Biochemist: The target is human FERM and PDZ domain-containing protein 2 (FRMPD2).

Target sequence: RDLCVVLLNGQHLEVKCDVESTVGAVFNAVTSFANLEELTYFGLAYMKSKEFFFLDSETRLCKIAPEGWREQPQKTSMNTFTLFLRIKFFVSHYGLLQHSLTRHQFYLQLRKDILEERLYCNEEILLQLGVLALQAEFGNYPKEQVESKPYFHVEDYIPASLIERMTALRVQVEVSEMHRLSSALWGEDAELKFLRVTQQLPEYGVLVHQVFSEKRRPEEEMALGICAKGVIVYEVKNNSRIAMLRFQWRETGKISTYQKKFTITSSVTGKKHTFVTDSAKTSKYLLDLCSAQHGFNAQMG

Starting nanobody: EVQLVESGGGLVQPGGSLTLSCAASGFTFSDYALAWYRQAPGKKRELVAGITSGGSTVYMDSVKGRFTISRDNAKNSVYLQMNSLRAEDTAVYYCAKEFGYDYLTEGYYFDYWGQGTLVTVSS

The two are predicted to dock like this:
Amino acid sequence: RDLCVVLLNGQHLEVKCDVESTVGAVFNAVTSFANLEELTYFGLAYMKSKEFFFLDSETRLCKIAPEGWREQPQKTSMNTFTLFLRIKFFVSHYGLLQHSLTRHQFYLQLRKDILEERLYCNEEILLQLGVLALQAEFGNYPKEQVESKPYFHVEDYIPASLIERMTALRVQVEVSEMHRLSSALWGEDAELKFLRVTQQLPEYGVLVHQVFSEKRRPEEEMALGICAKGVIVYEVKNNSRIAMLRFQWRETGKISTYQKKFTITSSVTGKKHTFVTDSAKTSKYLLDLCSAQHGFNAQMG
Amino acid sequence: EVQLVESGGGLVQPGGSLTLSCAASGFTFSDYALAWYRQAPGKKRELVAGITSGGSTVYMDSVKGRFTISRDNAKNSVYLQMNSLRAEDTAVYYCAKEFGYDYLTEGYYFDYWGQGTLVTVSS
């Protein structure tokens, strides 16, 4: 049987596997293909409702494959099995990463998360990051460039929402001017500066998942941000999220689940905060993700 | 609704063996840790053994080497094999399901236990 794994560079890798294969077997094949050596930060995830859900290495592929994947070898849009190689654990400083290829993967995911609006920051930082990505790919401003002629597609460097607010023409002009005035920088050096900027963002390394208030209507959507530092509770309105509560792990007493409910109990106040998820499986996943992120945080010290 | 039904208790002589069973329903069994607790008359309920969704086990010190916890995900069942039974093992045994994670003790904690099954070890 075949499954598709999407790499962070955008490459779609077809992996041949048995119906009894595990996620771990696929992960090993994919990371070997990509020549990755620092594997502890990465995992395989599936996408559901524009969210990534990481899989345990011992999970059998047949348990998570779309219907018909096992029985029908003929590929269709309904039985296509796609997984994603993603970063699950984000280091606090890129200098903790030992290999340049690992830092390049962090750069690729953070760039993609910026462009796809999974990672938010203000307009000035978005423009700066776009210029850094442009420098990483092309180096310095073209010396023979006519100022009014574009040499890049703005959509490849700047998120669609900012392009809509500023117009594509204004974005092109401002990014080009910033590129022209930038110091000489390209390749890995530009990627490192990109990492330095993004690791300072409040939502750096935050894995965001939709939830709902126990006491609110479904249209009052919420989200949980789970990261090495703890849990962030967001209110979501008009496709925008605002942090309402933050729990560092030292402020977290217990996390519990019951059916679709996910409850955080503060160790400081004893207060319970309950959220509703789409399934008991999602509630359990979020609890396990919290435990994994807490364990990672302890290892980083 | 979560249900846990214990069985297999009875009267047994010291040095004897029993196998306790727990049939579970109302949740995705394979996703959760399970445990056995026991409560002797006048005593607090105590953890006897636990097993994670991945099959890792933990035992209280007094039962290590004598008791074995196991699970069968196809039958939604958890078992406690009790060997070399002693009078001090006399208790009502309860099956429990993972309820949450306690960040102070850094471990799972359990809830939802049935009526229990009585084990009496007596000559």
């Amino acid at each position: 049987r075949d499954l598709c794994v999407v790499l962070l560079n955008g490459q779609h890798l077809e992996v041949k596997c048995d119906v009894e294969s595990t996620v771990g077997a696929v992960f090993n094949a994919v990371t070997s293909f990509a020549n990755l050596e620092e594997l502890t930060y990465f995992g395989l995830a599936y996408m559901k409702s524009k969210e990534f859900f990481f899989l345990d290495s011992e999970t059998r592929l047949c348990k998570i494959a779309p219907e018909g994947w096992r029985e029908q070898p003929q590929k269709t849009s309904m039985n296509t099995f796609t997984l994603f190689l993603r970063i699950k654990f984000f280091v606090s400083h890129y200098g903790l990463l030992q290999h340049s290829l690992t830092r390049h993967q962090f750069y690729l995911q953070l760039r993609k998360d910026i462009l796809e609006e999974r990672l938010y920051c203000n307009e000035e930082i978005l423009l700066q990051l776009g210029v850094l990505a442009l420098q990483a790919e092309f180096g310095n401003y073209p010396k023979e460039q006519v100022e009014s002629k574009p040499y890049f597609h703005v959509e490849d460097y700047i998120p669609a929402s900012l392009i809509e607010r500023m117009t594509a023409l204004r974005v092109q002009v401002e990014v080009s001017e910033m590129h022209r005035l930038s110091s000489a920088l390209w390749g890995e050096d530009a990627e490192l500066k990109f990492l330095r900027v993004t690791q300072q963002l409040p939502e750096y390394g935050v894995l965001v998942h939709q939830v709902f208030s126990e006491k609110r209507r479904p249209e009052e959507e919420m989200a949980l941000g789970i990261c090495a530092k703890g849990v962030i509770v967001y209110e979501v309105k008009n496709n925008s999220r605002i942090a309402m509560l933050r729990f560092q792990w030292r402020e977290t007493g217990k996390i519990s689940t019951y059916q679709k409910k996910f409850t955080i109990t503060s160790s400081v106040t004893g207060k319970k905060h309950t959220f509703v998820t789409d399934s008991a499986k999602t509630s359990k996943y979020l609890l396990d993700l919290c435990s994994a992120q807490h364990g990672f945080n302890a290892q980083m010290g | 609704e979560v249900q846990l039904v214990e069985s297999g208790g009875g009267l047994v002589q010291p040095g004897g063996s029993l196998t306790l069973s727990c049939a579970a329903s109302g949740f995705t069994f394979s996703d959760y840790a399970l445990a056995w607790y026991r409560q002797a008359p006048g005593k607090k309920r105590e953890l006897v053994a636990g097993i994670t969704s991945g099959g890792s086990t933990v035992y209280m010190d007094s039962v290590k080497g004598r008791f074995t916890i196991s699970r069968d995900n196809a039958k939604n069942s958890v078992y406690l094999q009790m060997n070399s039974l002693r009078a001090e093992d006399t208790a009502v045994y309860y099956c429990a399901k993972e309820f949450g994670y306690d960040y102070l003790t850094e471990g799972y904690y359990f809830d939802y236990w049935g009526q229990g099954t009585l084990v009496t070890v007596s000559s």

Structural biologist: Every structure and outcome here is predicted, and none is measured.

Biochemist: What does F99L/Y101Q/Y103G/Y112I do in the binder's CDR3?

Structural biologist: Binder Phe99, Tyr101 and Tyr103 form backbone hydrogen bonds with target strand residues Thr257, Ile255 and Gly253, respectively. Tyr103 also lies against target Trp249 and His294, and Tyr112 against target Tyr258. Predicted affinity falls sharply. No reliable pose emerges, perhaps because so much aromatic surface disappears at once.

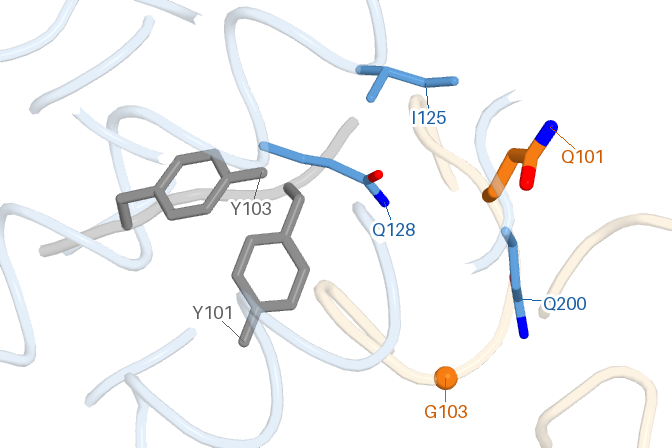
Y103G/Y101Q near target Ile125, Gln128 and Gln200, with the parent overlaid on the new pose (old side chains gray, new orange, target blue). Here and below, any dashes link polar atoms that lie close in one sampled model; the text follows the consensus of the predictions, so the two can differ.

Biochemist: What about E106G/G107E?

Structural biologist: Binder Glu106 grazes target His294, and Gly107 has no lasting contact. Predicted binding is greatly reduced. The binder's placement becomes uncertain, which those sparse contacts don't explain.

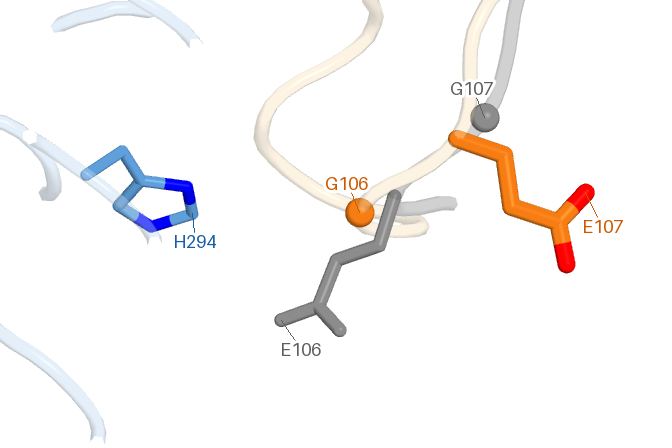
E106G/G107E beside target His294.

Biochemist: And E106G/G107T?

Structural biologist: Replacing the same peripheral pair this way is predicted to impair binding. Neither new residue engages the target, and binder Tyr112 leaves target Tyr258, suggesting an indirect effect on the loop.

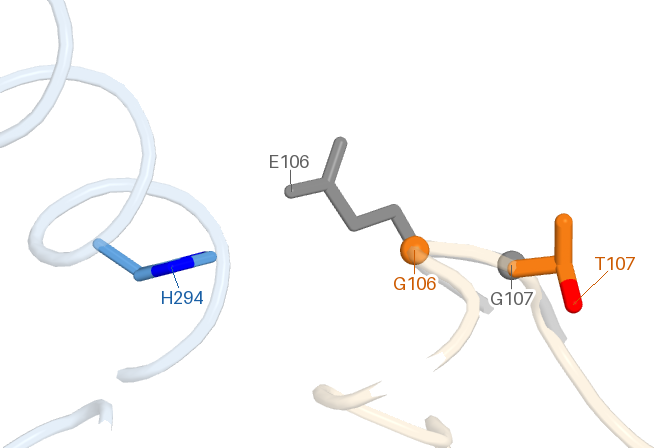
E106G/G107T beside target His294.

Biochemist: How does Y103S/E106G/G107E fare?

Structural biologist: This also removes the binder ring lying against target Trp249 and His294. Predicted binding is essentially unchanged. The binder docks differently, with Ser103 hydrogen-bonding to target Thr257 and Glu107 forming a salt bridge with target Lys284, which may compensate.

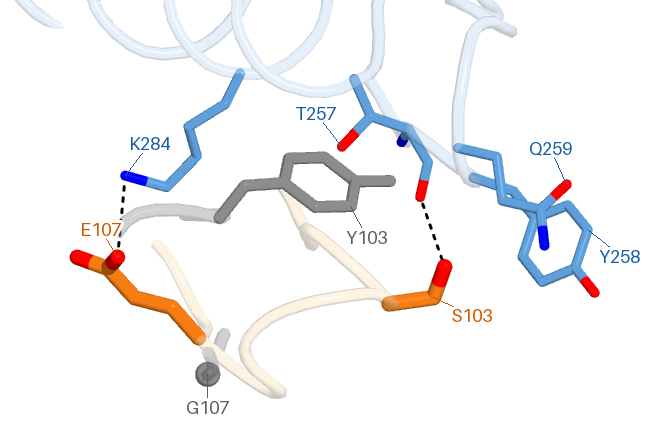
Y103S/G107E near target Thr257, Tyr258 and Lys284, parent overlaid on the new pose.

Biochemist: And Y103I/L104F/E106G/G107T?

Structural biologist: The additional binder position, Leu104, only brushes target Gly253. Predicted affinity rises slightly, making this the parent sequence. Ile103 keeps the bond to target Gly253 and the packing against Trp249 and His294. Binder Tyr101 gains contacts with target helix residues Leu287 and Ser291, and a hydrogen bond to His294. Since E106G/G107T alone was unfavorable, the edits at 103 and 104 probably supply the benefit.

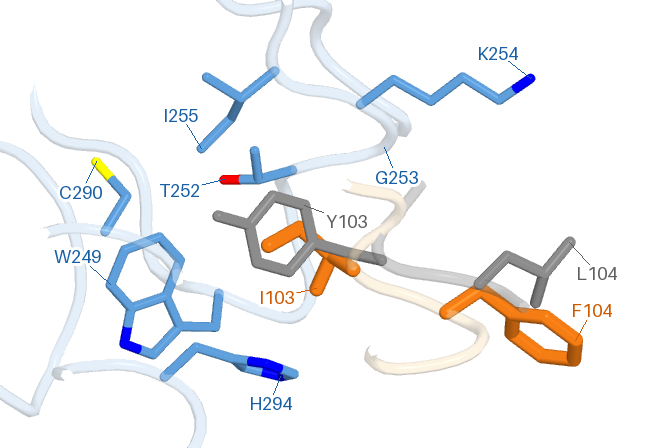
Y103I/L104F among target Trp249, Gly253 and His294.

Biochemist: What happens with Y101E/I103S/F104L?

Structural biologist: Binder Tyr101 spans the target's strand and helix, Ile103 meets target Trp249, and Phe104 skims target Gly253. Predicted affinity decreases. In a new pose, Glu101 pairs with target Lys254 and Ser103 moves to target Thr257. The salt bridge apparently cannot replace the lost packing.

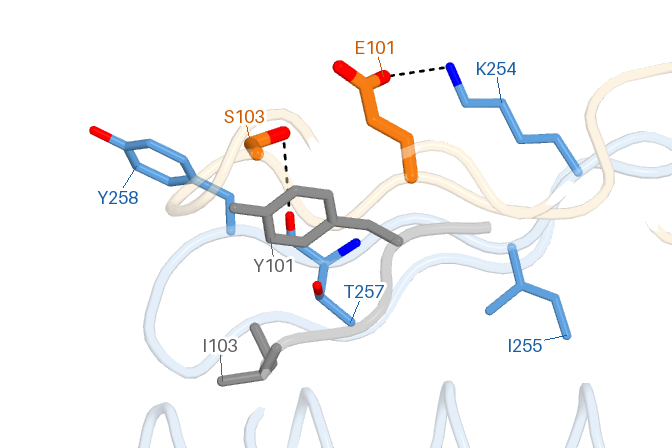
Y101E/I103S near target Lys254, Ile255 and Thr257, parent overlaid on the new pose.

Biochemist: And T28D/I103S/F104L?

Structural biologist: Binder Thr28, in CDR1, has no stable partner, while Ile103 and Phe104 sit by target Gly253. Predicted binding stays about level. Asp28 is also unengaged, and Ser103 again bonds to target Thr257 in an altered pose.

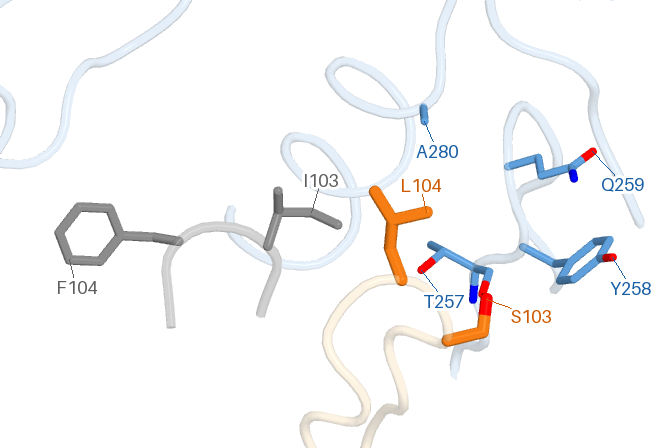
I103S/F104L near target Thr257 and Ala280, parent overlaid on the new pose.

Biochemist: What about I103S/F104L/T107S?

Structural biologist: The same pair changes alongside binder Thr107, which lacks a steady contact. This is expected to reduce affinity. The binder shifts, placing Ser103 at target Thr257 and Leu104 against target Tyr258 and Gln259. Losing isoleucine's packing may contribute, though the previous design tolerates that.

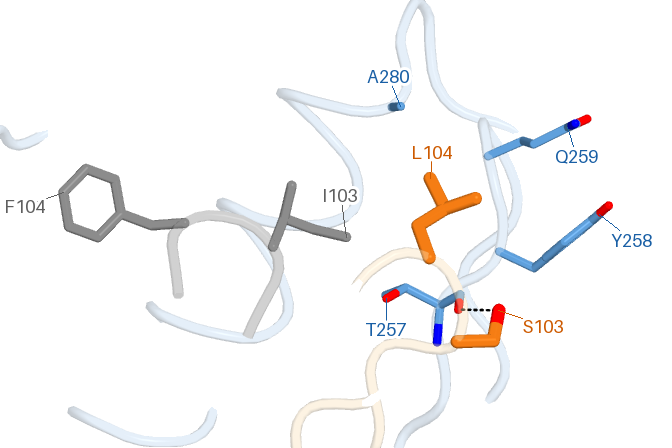
I103S/F104L near target Thr257, Tyr258 and Gln259, parent overlaid on the new pose.

Biochemist: And with lysine, I103S/F104L/T107K?

Structural biologist: The same contacts are at stake, and predicted affinity hardly moves. Ser103 again settles at target Thr257 in a changed pose. Binder Lys107 finds no partner, so the contacts don't explain its advantage over serine.

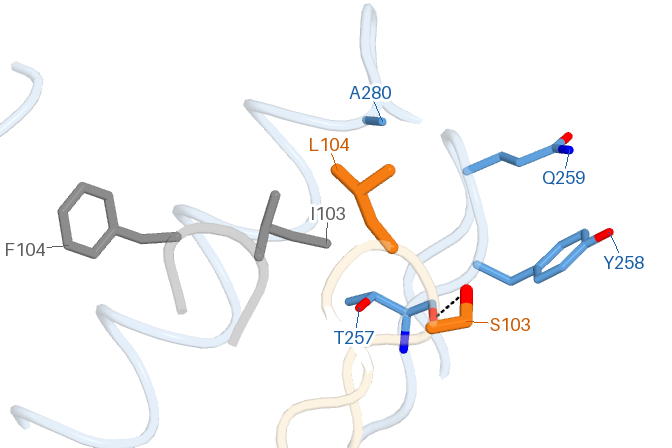
I103S/F104L near target Thr257, Tyr258 and Ala280, parent overlaid on the new pose.

Biochemist: What does F99T/I103V do?

Structural biologist: Binder Phe99 rests on target Ser256, and Ile103 against target Trp249 and His294. Predicted affinity increases, and this becomes the parent sequence. Both positions keep their backbone bonds, and Val103 adds target Ile255, although the Ser256 contact and binder Tyr101's contact with target Leu287 disappear. Valine may fit more snugly, and β-branched threonine suits strand pairing, but neither edit is isolated.

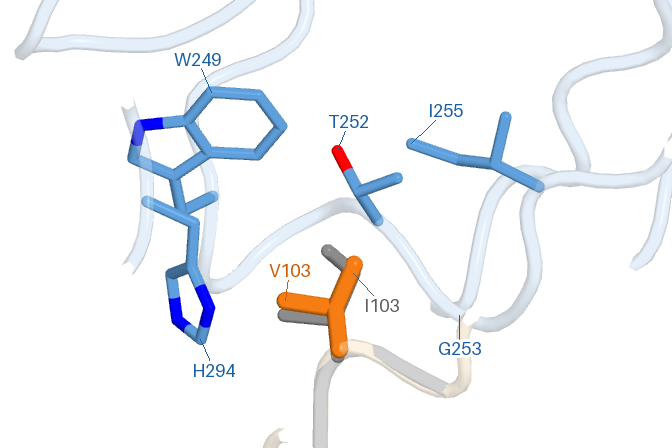
I103V among target Trp249, Ile255 and His294.

Biochemist: How about T99F/V103T/F104L?

Structural biologist: Binder Thr99 bonds to target Thr257, Val103 nestles by target Trp249 and Ile255, and Phe104 grazes target Gly253. Predicted binding is reduced. Thr103 adds hydrogen bonds but loses Ile255, Phe99 regains target Ser256, and Leu104 reaches target Arg250. The new bonds may not repay the cost of burying a hydroxyl.

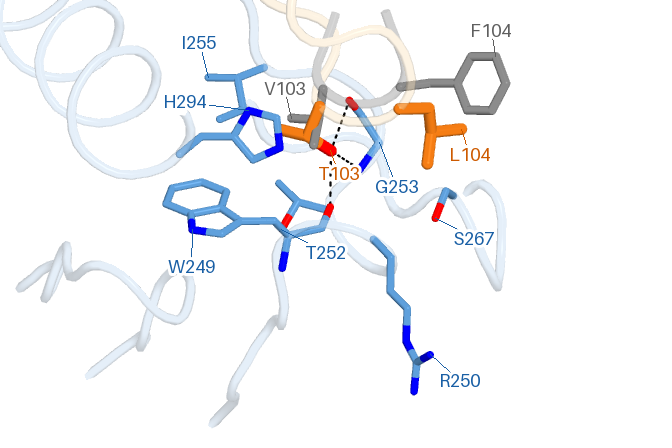
V103T/F104L near target Trp249, Arg250 and Gly253.

Biochemist: And T99S/Y101L/Y112I?

Structural biologist: Binder Thr99 pairs with the target strand, Tyr101 hydrogen-bonds to target His294, and Tyr112 touches target Tyr258. Predicted affinity falls. The strand bonds survive, but Leu101 loses His294 and Ile112 loses Tyr258. Binder Asp31's salt bridge to target Lys281 also goes. Backbone pairing seems to need side-chain support.

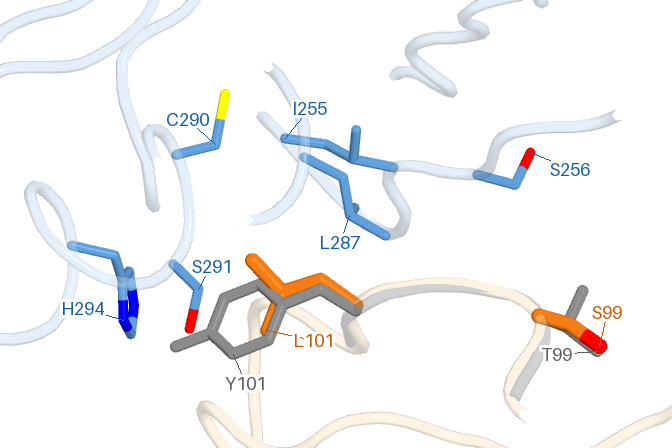
Y101L/T99S near target Ile255, Ser291 and His294.

Biochemist: What about T99F/V103S/F104Y?

Structural biologist: Binder Thr99 and Val103 hold the target strand at Thr257 and Gly253, with Phe104 at the margin. This is predicted to impair binding severely. The loop slips: Phe99 occupies the target's Trp249 site, Ser103 moves to target Thr257, and Tyr104 is unengaged. Serine probably cannot anchor the original alignment.

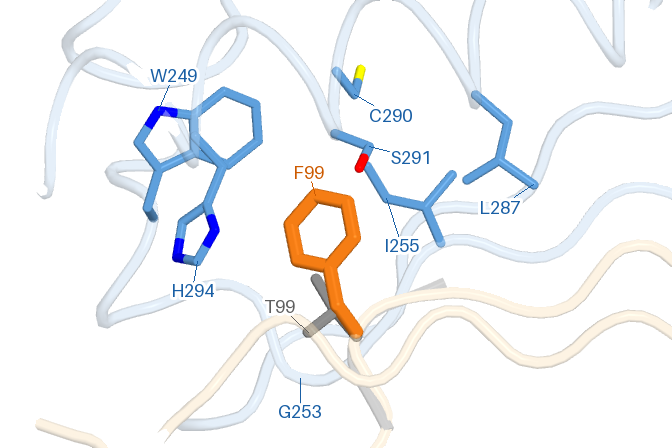
T99F among target Trp249, Ile255 and His294, parent overlaid on the new pose.

Biochemist: And T99F/V103I/F104L?

Structural biologist: Starting from those same contacts, predicted affinity decreases. The pose holds and Phe99 regains target Ser256, but Ile103 lacks valine's contact with target Ile255. That supports the smaller residues at 99 and 103, although 104 changes too.

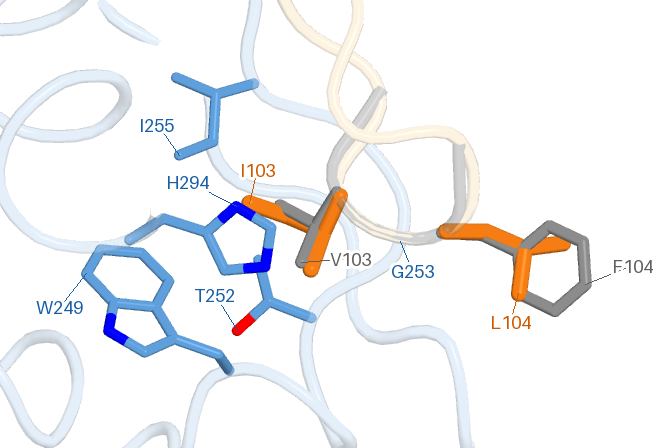
V103I/F104L near target Trp249, Gly253 and Ile255.

Biochemist: What does D31E/A33R/G50Y/F104E do?

Structural biologist: Binder Asp31 pairs with target Lys281 and Phe104 brushes target Gly253. The binder's Ala33 in CDR1 and Gly50 in CDR2 have no lasting contacts. Predicted binding is slightly improved, giving a new parent sequence. Glu31 touches Lys281 without the salt bridge, Tyr50 stays unengaged and Glu104 remains marginal. Arg33 bridges to target Asp288, and binder Ser56 bonds to target Glu58. Those gains may be tempered by Arg33's closeness to the target's positive Lys284.

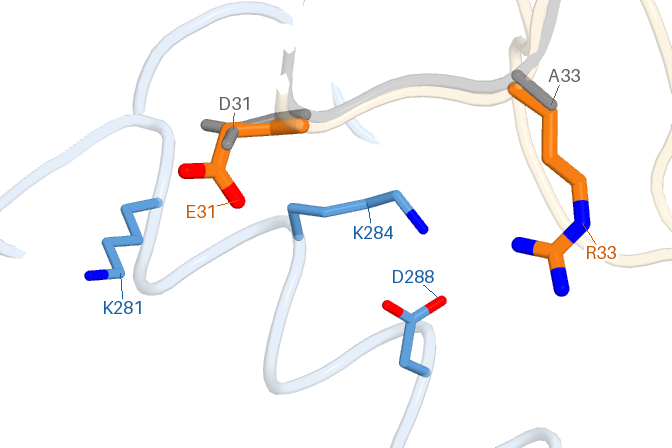
D31E/A33R near target Lys281, Lys284 and Asp288.

Biochemist: And E31D/T99I/E104A/F110Y?

Structural biologist: Binder Glu31 touches target Lys281, Thr99 bonds to target Thr257, Glu104 skims target Thr252 and Gly253, and binder Phe110 has no steady partner. This is expected to enhance affinity slightly, and it is carried forward. Ile99 keeps the backbone bond, while the other new residues make little or no contact. Binder Arg33 loses both its salt bridge and its like-charge neighbor, and Ser56 its bond. The contacts don't clearly explain the gain.

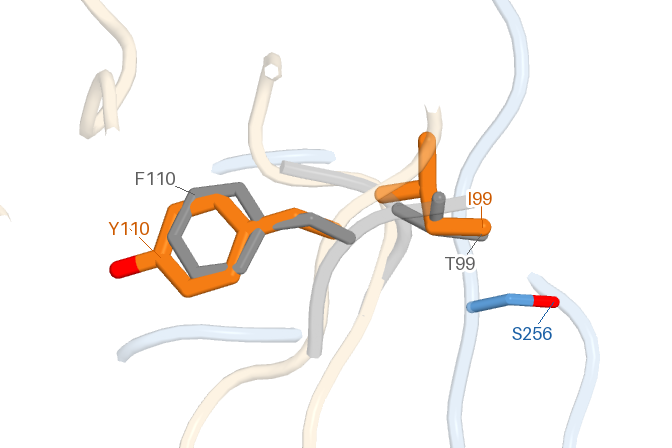
T99I/F110Y with target Ser256.

Biochemist: Which design is best overall?

Structural biologist: That one, with far higher predicted affinity than the start and a confidently modelled interface. It carries A33R/G50Y/F99I/Y103V/L104A/E106G/G107T/F110Y.

Its sequence is: EVQLVESGGGLVQPGGSLTLSCAASGFTFSDYRLAWYRQAPGKKRELVAYITSGGSTVYMDSVKGRFTISRDNAKNSVYLQMNSLRAEDTAVYYCAKEIGYDVATGTYYYDYWGQGTLVTVSS

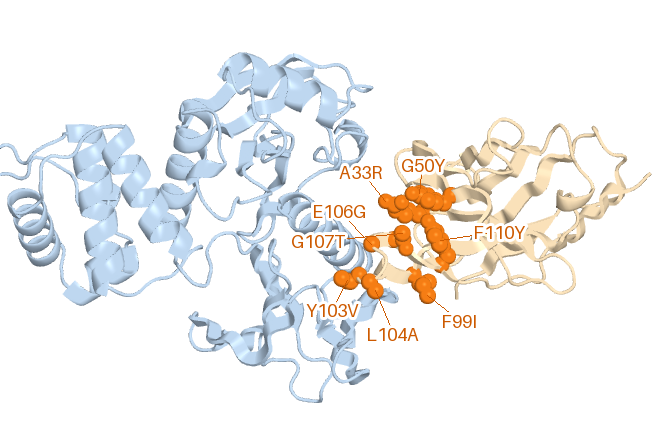
The final complex, with target pale blue, binder pale orange and side chains differing from the start as orange spheres.

Biochemist: So what does this target want from a binder?

Structural biologist: The predictions favor a CDR3 whose positions 99, 101 and 103 pair through their backbones with target Thr257, Ile255 and Gly253. They lean toward a β-branched residue at 99, tyrosine at 101 to reach the helix at His294, and compact, nonpolar valine at 103 beside Trp249. These preferences are inferred from combined edits.

Around that core, binder Tyr108 hydrogen-bonds to target Asp288 and Ser291. Binder Glu98 forms a salt bridge with target Lys284, which binder Tyr32 also touches, and binder Asp102 and Tyr109 lie against target Lys254. Binder position 104 accepts varied side chains.

The predictions argue against stripping several aromatics from CDR3, especially when Tyr101 is among them, and against small polar residues at 103. Serine there consistently changes the pose and never improves predicted binding over the parent sequence.